Interviewer: What chemical problem does this site pose?

Designer: The target, Enhancer of rudimentary homolog from Oppiidae, presents a mostly helical surface where acidic side chains lie among aromatic and aliphatic ones. An antibody Fv has to cover the greasy patches while accommodating the charges between them. All structures and binding effects here are a prediction model's presumably reasonable guesses, and none is measured.

Interviewer: The target sequence is: MAQTAHTVLLVQASGLDTRQYSDYDSLNDALQGICHMYEQHLKKMFPKDTEIQYDLSQLFEYIDALTDLSLLVFKRATHSYAPQTKEWIKEKLYMLLRTDTNKSDG

The starting Fv is: VH: DVQLQESGPSLVKPSQTLSLTCSVTGDSKRIYRWSWIRKFPGNRLEYMGYVSFSGETNYNPSLKSRISITRDTSKNQYYLDLNSVTTEDTATYYCANQSGEYWGQGTLVTVSA VL: DIVLTQSPATLSVTPGNSVSLSCRASQSVSFRLHWYQQKSHESPRLLIKYADIRESGIPSRFRGRGRGTRFRLSINSVETEDFGMYFCQQTYDLPLTFGGGTKLEIK

Predicted complex (target, then binder):
């Protein structure tokens, strides 16, 4: 049984009228959803680009600029959602994405 | 690519307001927080604060009552105002994005009578 | 404020040799530690972001490691263009803070 933890993503980009939520079947899907959110933002800003490219620092600068970003991760042991902070999210994204950057001879 | 350049006076008298401009050229749409940093004689760097793309600011508490960072998005310019300067504010001033990939060339500001 | 303590203050090295610079944080900054180089009359240049990720265009002889409170920057086979100041910076908590620097100079 692969552990899928239903995860709610809460985002506030700026004022209160920008509050949004999304839900996902797993934490990894939610983390990829955050990347997708940034990619959609980039598509709006660079509509002529056929490829979207970014590095971790660009993603993290975007996240840091959001007024709020949090996850609610379902925990089977307690039958409740554990809130996770922007810094926790960035750490998980760092672990997910960092392995492709410094492999050549570092 | 993105280029930053500081401009403003190089000499300011004590008790006056130090005012600097950061002019940004190139494709800066991926930059969300614009920071000011200064380097004192003796190689000490101090983060002063930022203004974000949405206008949110955050200032180093050591400067809180004296500092203002503002922006004019139509000119792609970012401004530093530091009030009531003393000789201890003599430093090289830089603008940069928060993640530190892009820095201006720096401008030396001397505060003296 | 999170205090970053860099050591040594000055490091003298003969080109071709390798060095390691230290940065210690007063509390955990997780992976949120950057390294900058600043040569005379130049702006800071980002070398390493997030403890161990080289910025684009930085030679592979620069390598960062660490997590939490203890970080190191290694420079393998130091070249003459490497001499100058090196600063660490934490981006974990506001206000962002820098270390006091290590001067890398020719022996």
């Amino acid at each position: 049984m692969a552990q899928t933890a239903h995860t709610v993503l809460l985002v506030q980009a700026s004022g209160l009228d920008t509050r949004q939520y999304s839900d996902y079947d797993s934490l990894n899907d939610a983390l990829q959803g955050i990347c997708h959110m940034y990619e959609q933002h980039l598509k709006k800003m660079f509509p002529k680009d056929t490829e979207i490219q970014y590095d971790l620092s660009q993603l993290f600068e975007y996240i840091d600029a959001l007024t709020d970003l949090s996850l609610l991760v379902f925990k089977r042991a307690t039958h409740s959602y554990a809130p996770q902070t922007k810094e926790w999210i960035k750490e998980k994204l760092y672990m997910l994405l960092r392995t492709d950057t410094n492999k050549s001879d570092g | 690519d993105v280029q930053l350049q500081e401009s403003g006076p190089s000499l300011v008298k004590p008790s006056q307001t130090l005012s600097l401009t950061c002019s940004v050229t190139g494709d800066s749409k991926r930059i969300y927080r614009w920071s000011w940093i200064r380097k004192f004689p003796g190689n000490r760097l101090e983060y002063m604060g930022y203004v974000s793309f949405s206008g949110e600011t955050n200032y180093n508490p050591s400067l809180k009552s004296r500092i203002s960072i503002t922006r004019d998005t139509s000119k792609n310019q970012y401004y530093l105002d530091l009030n009531s300067v003393t000789t201890e504010d003599t430093a090289t001033y830089y603008c940069a994005n928060q993640s530190g990939e892009y820095w201006g060339q720096g401008t030396l500001v001397t505060v003296s009578a | 404020d999170i205090v970053l303590t860099q050591s040594p203050a000055t490091l003298s090295v003969t080109p071709g040799n390798s060095v390691s610079l230290s940065c210690r944080a007063s509390q955990s900054v997780s992976f949120r530690l950057h390294w900058y180089q600043q040569k005379s009359h130049e702006s800071p240049r980002l070398l390493i972001k997030y403890a161990d990720i080289r910025e684009s265009g930085i030679p592979s002889r620069f390598r960062g490691r660490g997590r939490g409170t203890r970080f190191r920057l290694s420079i393998n086979s130091v070249e003459t263009e490497d001499f100058g100041m090196y600063f660490c910076q934490q981006t974990y908590d506001l206000p962002l803070t820098f270390g006091g620097g290590t001067k890398l100079e020719i022996k």

Numbering is sequential along each chain. Binder residues are labelled heavy or light, and the rest are the target's. What comes of heavy S99V with light Y92K?

Designer: Predicted affinity increases, and this becomes the parent, the design that further swaps are made on and compared with. Heavy S99 only grazes S57 and E61, whereas valine rests against S57. Light Y92 has no steady partner, and lysine just reaches the acidic E87. Heavy R33 also gains salt bridges to E61 and D64. Either swap could be responsible.

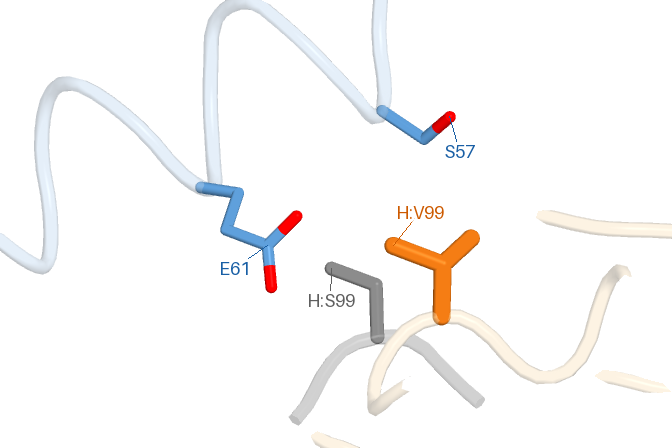
Heavy S99V near S57 and E61, with the old side chain gray, the new one orange and target residues blue, as in all close-ups. Throughout, dashed lines are the polar contacts of just the one model drawn; a bond that most other predictions lack is treated as absent in the text.

Interviewer: What about heavy R33I, in CDR-H1?

Designer: It outperforms in silico and is carried forward. The arginine's salt bridges go, but isoleucine lies against E61, D64 and A65 and hydrogen-bonds to E61 through its backbone. Neighbouring heavy Y32 gains a hydrogen bond to Y38. A compact hydrophobic fit apparently serves better here than pairing charges.

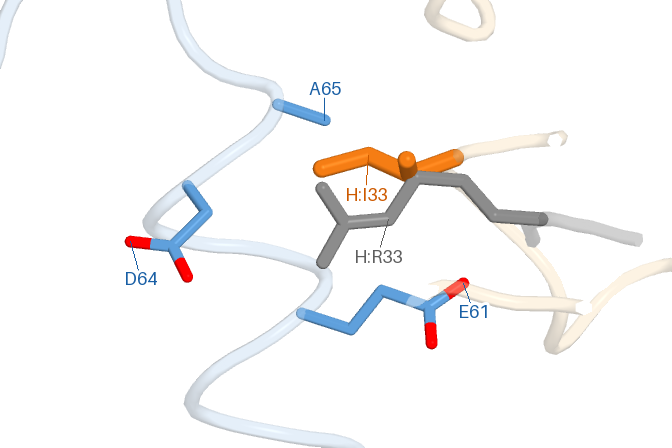
Heavy R33I beside E61, D64 and A65.

Interviewer: And heavy I33R with light Y50F/D52Q?

Designer: The modelled interface deteriorates badly, so the parent stays. In the parent, light Y50 covers L56, S57 and F60, and light D52 forms a salt bridge with R98. The variant cannot be placed reliably. Earlier designs dock with heavy R33, which casts suspicion on the lost hydroxyl or charge in the light chain, though neither is isolated.

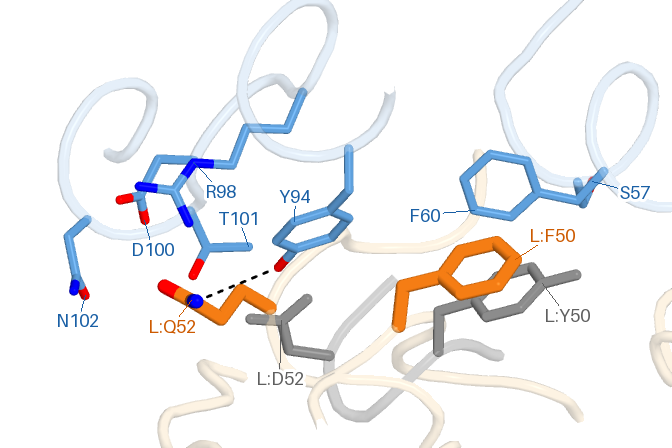
Light Y50F/D52Q with S57, F60, Y94, R98 and nearby target residues.

Interviewer: How does heavy V99F fare?

Designer: It is far inferior by the score. In this parent the valine merely brushes E61, while phenylalanine presses against S57, F60 and E61. The added contact doesn't explain the loss, although a large ring may crowd the polar groups there.

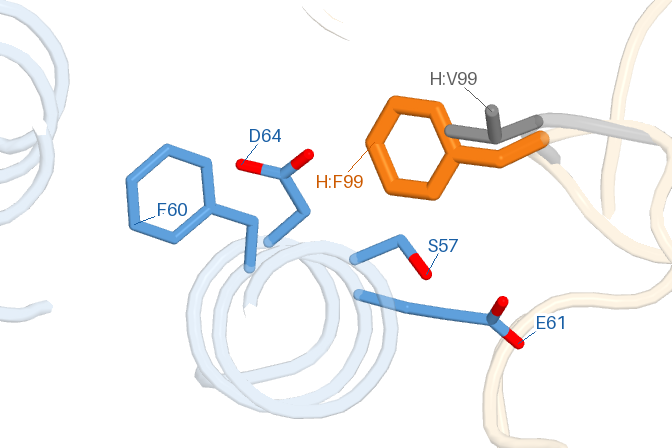
Heavy V99F among S57, F60, E61 and D64.

Interviewer: What does heavy D27Y do?

Designer: It is predicted to bind much more weakly. The aspartate only skims F46, and tyrosine finds no lasting partner. So small a change in contacts leaves the drop unexplained.

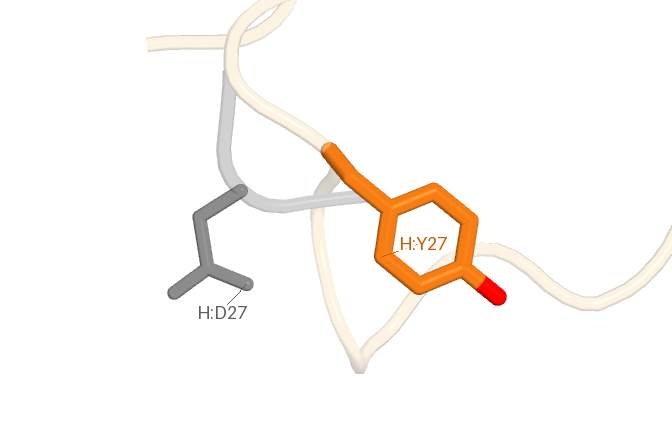
Heavy D27Y, with the old binder laid onto the new pose and no target residue close enough to draw.

Interviewer: Take heavy K29D/R30Y/S52M.

Designer: Predicted affinity decreases sharply. In the parent, heavy K29 and R30 lay their long chains over L42, M45 and F46 and hydrogen-bond to the M45 and Q53 backbones and to Q58. Heavy S52 sits against A65. The variant has no trustworthy pose. Removing two positive charges near an acidic surface is a plausible cause, but the methionine could contribute.

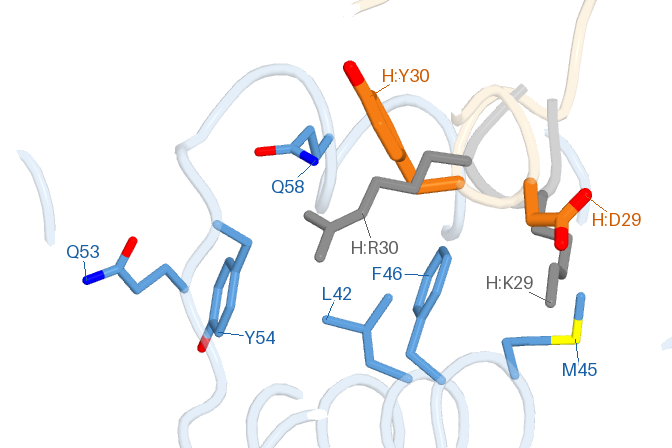
Heavy K29D/R30Y near L42, M45, F46, Q53, Y54 and Q58.

Interviewer: And heavy Y32G?

Designer: That underperforms heavily in silico. The tyrosine nestles among Y38, H41, E61 and Y62, hydrogen-bonding to the first two. Glycine retains only the backbone bond to E61. The ring and hydroxyl seem to anchor this loop, and new contacts elsewhere don't compensate.

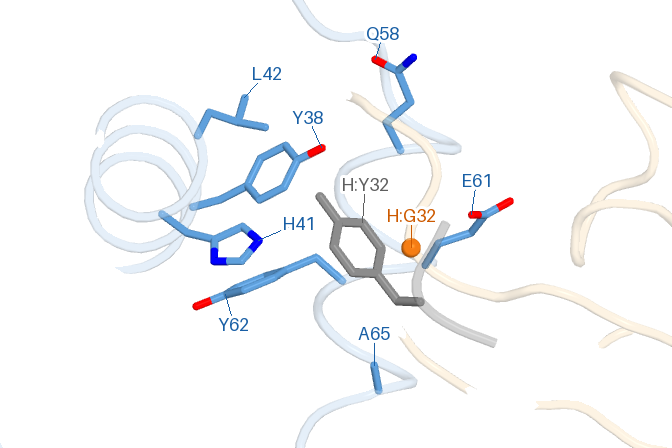
Heavy Y32G with Y38, H41, E61, Y62 and their neighbours.

Interviewer: What happens with heavy K29R/I31R and light L94F?

Designer: The modelled interface improves, and all three swaps enter the parent. Heavy R29 preserves the lysine's contacts with M45 and F46. Heavy I31 hardly reaches E61, but arginine forms a salt bridge with it and a hydrogen bond to S57. Heavy R30 picks up a salt bridge to D49, while light 94 has no steady contact before or after. Heavy R31 is the likeliest contributor, though this step can't separate them.

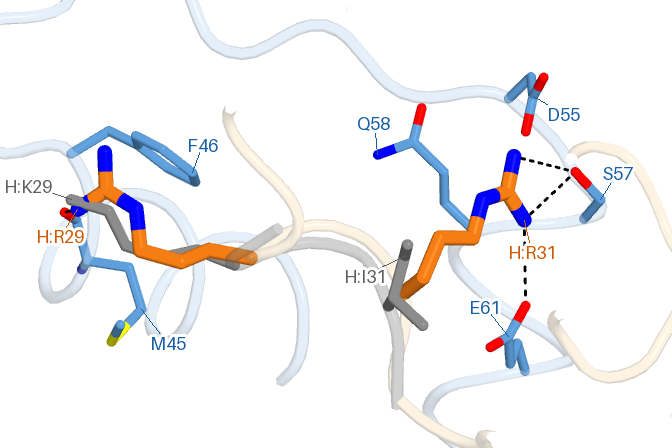
Heavy K29R/I31R near M45, F46, D55, S57, Q58 and E61.

Interviewer: What about heavy F53L, in CDR-H2?

Designer: By the score it is much inferior. Phenylalanine rests on Y62 and A65. With leucine the pose shifts, leaving that side chain in glancing contact with another patch, around L42 and F46, and heavy R29 loses its hold on M45 and F46. The flat ring may help fix the binder's orientation.

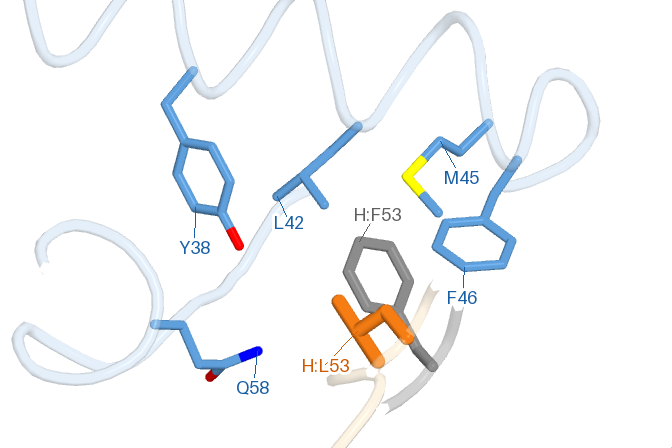
Heavy F53L near Y38, L42, M45, F46 and Q58, with the old binder laid onto the new pose.

Interviewer: And light F31W/K92R?

Designer: Predicted affinity is essentially unchanged, so the parent stays. Tryptophan covers the same F60, K90, E91 and Y94 as phenylalanine and adds a hydrogen bond to E91. Arginine, like lysine, only grazes E87. Meanwhile light R32 loses its salt bridge to D64 and light D52 its hydrogen bond to Y94, so gains and losses may cancel.

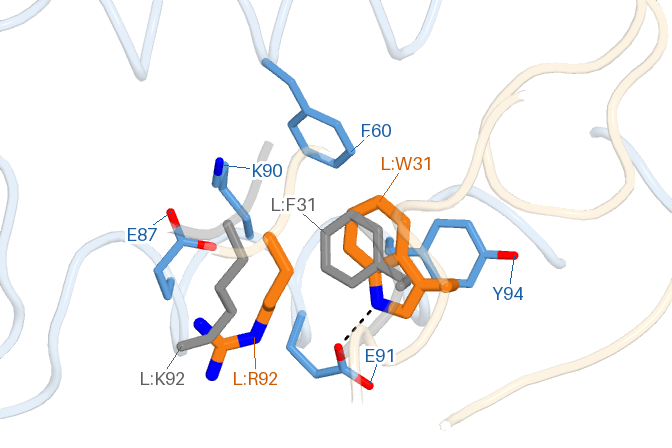
Light F31W/K92R with F60, E87, K90, E91 and Y94.

Interviewer: How about light S30H, in CDR-L1?

Designer: It underperforms in silico. Serine hydrogen-bonds to E91, which histidine scarcely contacts, and heavy Q98 also loses its contacts with E61 and D64. The small hydroxyl probably meets the carboxylate at a distance the ring can't match.

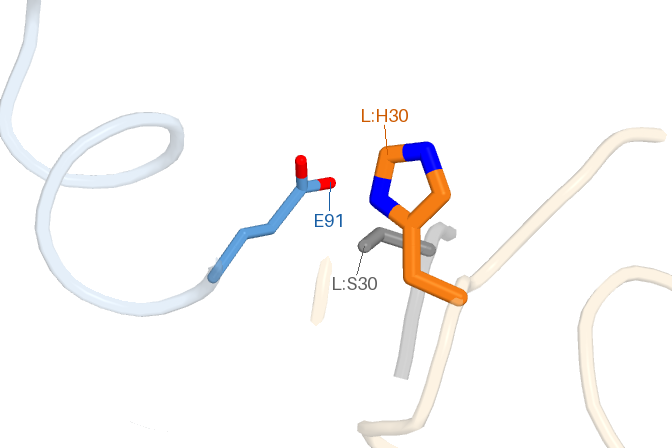
Light S30H beside E91.

Interviewer: What follows from heavy Q98Y, in CDR-H3?

Designer: A large decrease in predicted affinity. Both glutamine and tyrosine lie against E61 and D64 and hydrogen-bond to D64, so the contacts offer no explanation. Perhaps a slim, flexible amide fits between two acids more comfortably.

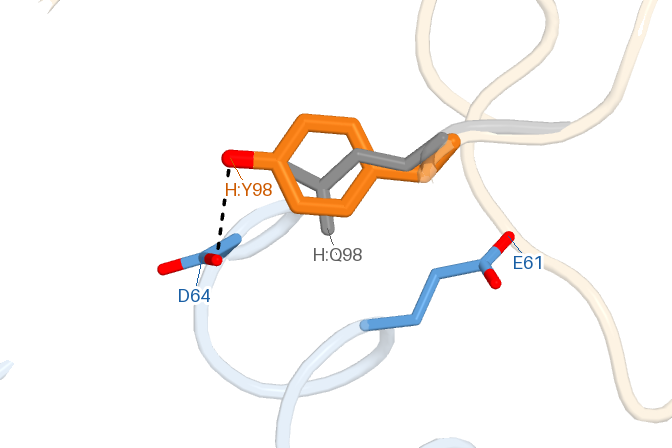
Heavy Q98Y beside E61 and D64.

Interviewer: And heavy Q98Y/E101S with light S30H?

Designer: That is predicted to bind far more weakly than the parent. The pose moves, and heavy Y98 contacts E61 but not D64. Heavy S101 lacks the glutamate's hydrogen bond to S57, and light H30 loses E91. Any relief from removing a negative charge near E61 fails to rescue two swaps that each do harm alone.

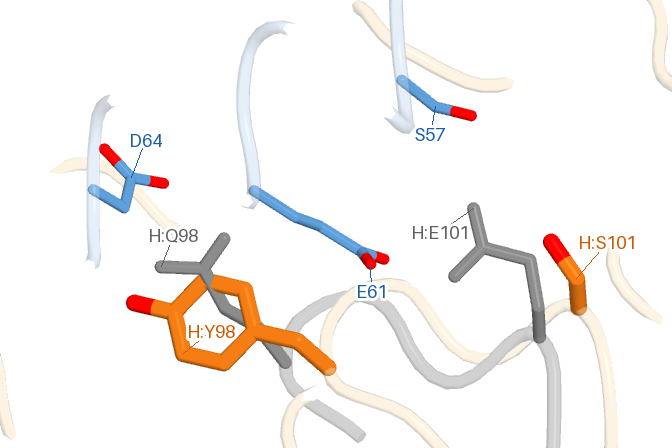
Heavy Q98Y/E101S near S57, E61 and D64.

Interviewer: What about heavy F53L/Q98Y with light S30H?

Designer: The modelled interface deteriorates severely. The original residues engage Y62 and A65, E61 and D64, and E91 respectively, and without them no dependable pose emerges. Each swap is unfavorable singly, and combining them brings no sign of compensation.

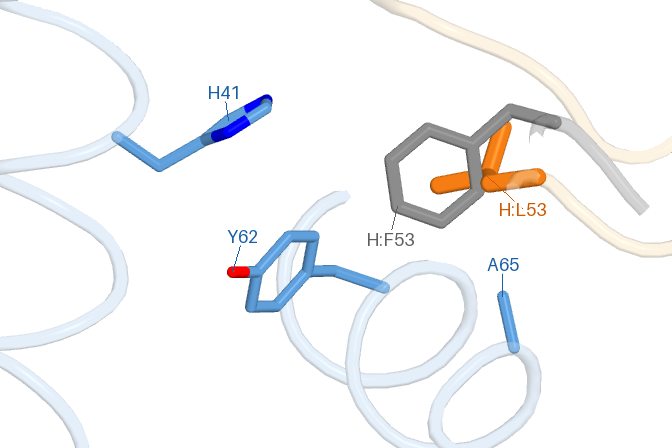
Heavy F53L near H41, Y62 and A65, with the variant laid onto the parent's pose.

Interviewer: How does light L96Y, in CDR-L3, turn out?

Designer: It is greatly inferior by the score. The leucine has no steady target contact, yet with tyrosine the docking becomes uncertain. This part of the loop usually faces the heavy chain, so extra bulk might disturb their pairing, but that is conjecture.

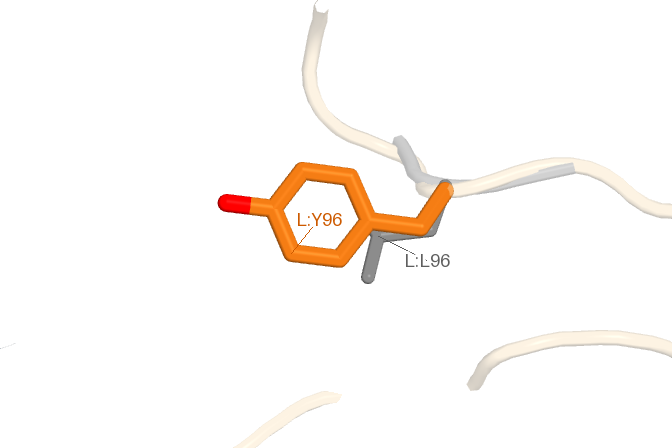
Light L96Y, with the variant laid onto the parent's pose and no target residue close enough to draw.

Interviewer: Consider heavy R31N/S54Q with light K92E.

Designer: Predicted affinity decreases steeply. Asparagine gives up heavy R31's salt bridge to E61 and hydrogen bond to S57. Heavy Q54 rests on S14, which serine only brushes, and light E92 puts an acid near E87. The heavy R30 bridge to D49 also disappears. Losing positive charge probably matters, though the swaps aren't separated.

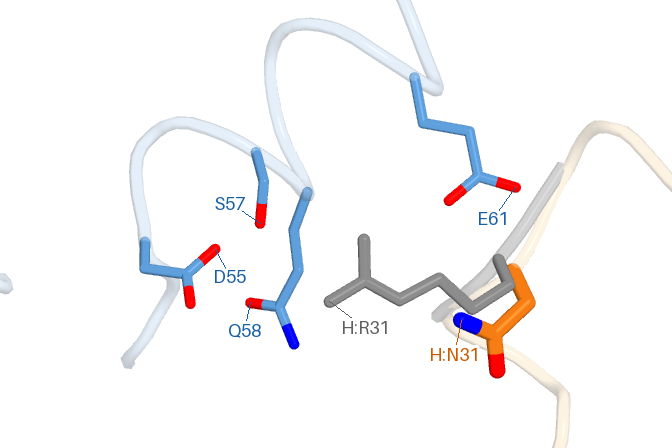
Heavy R31N near D55, S57, Q58 and E61.

Interviewer: And heavy S52L?

Designer: It is predicted to bind more weakly. Leucine makes fuller contact with A65 than serine does, but heavy Y32 trades its hydrogen bond to Y38 for one to H41, and heavy R30 loses D49. The added bulk may nudge the neighbouring loop out of position.

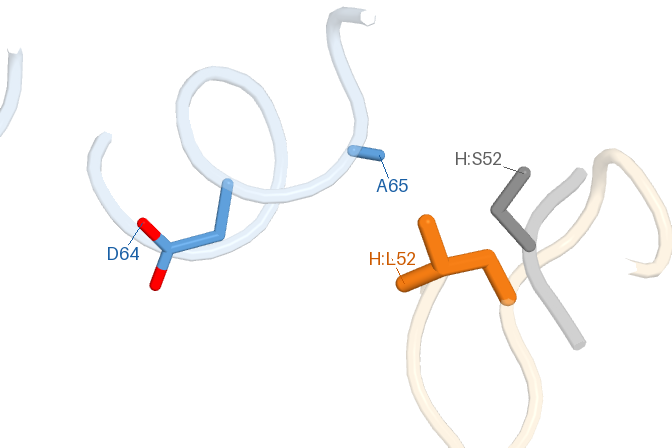
Heavy S52L beside D64 and A65.

Interviewer: What about heavy Y32Q with light F31G?

Designer: The pair underperforms drastically in silico. It removes one ring from among Y38, H41 and Y62 and another from the F60 and Y94 patch, and the prediction settles on no credible arrangement. Both losses could matter, but their shares are unknown.

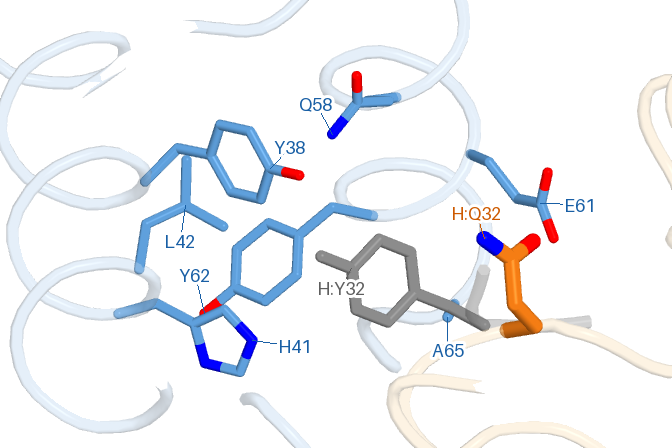
Heavy Y32Q with Y38, H41, E61, Y62 and their neighbours, the variant laid onto the parent's pose.

Interviewer: Which design comes out best overall?

Designer: The one carrying heavy K29R/I31R/R33I/S99V and light Y92K/L94F. It is far superior to the start by the score, and its interface is confidently predicted.

Its sequence is: VH: DVQLQESGPSLVKPSQTLSLTCSVTGDSRRRYIWSWIRKFPGNRLEYMGYVSFSGETNYNPSLKSRISITRDTSKNQYYLDLNSVTTEDTATYYCANQVGEYWGQGTLVTVSA VL: DIVLTQSPATLSVTPGNSVSLSCRASQSVSFRLHWYQQKSHESPRLLIKYADIRESGIPSRFRGRGRGTRFRLSINSVETEDFGMYFCQQTKDFPLTFGGGTKLEIK

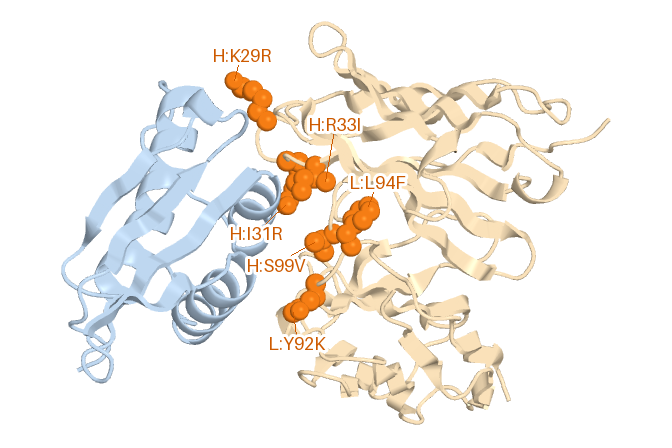
The whole final complex, with the target pale blue, the binder pale orange and side chains that differ from the start as orange spheres.

Interviewer: What does this target want from a binder?

Designer: The predictions favor aromatic anchors with well-placed charges around them. Heavy Y32 sits among Y38, H41 and Y62, heavy F53 covers Y62 and A65, and light F31 and Y50 share F60 and Y94. Long basic side chains at heavy 29 to 31 suit M45, F46, D49 and E61, while heavy 33 does better with isoleucine than arginine.

The favored polar contacts include heavy Q98 with D64 and light S30 with E91. The best model also retains salt bridges from light R32 to D64 and E87, light K49 to D55, light D52 to R98 and light R67 to E91, though none is tested alone.

The predictions argue against shrinking the anchoring rings, stripping positive charge from CDR-H1, or adding bulk at heavy 52, 98 and 99 or light 30 and 96. Even residues with little target contact, such as heavy D27, can be costly to change, and extra contact alone is no assurance of tighter predicted binding.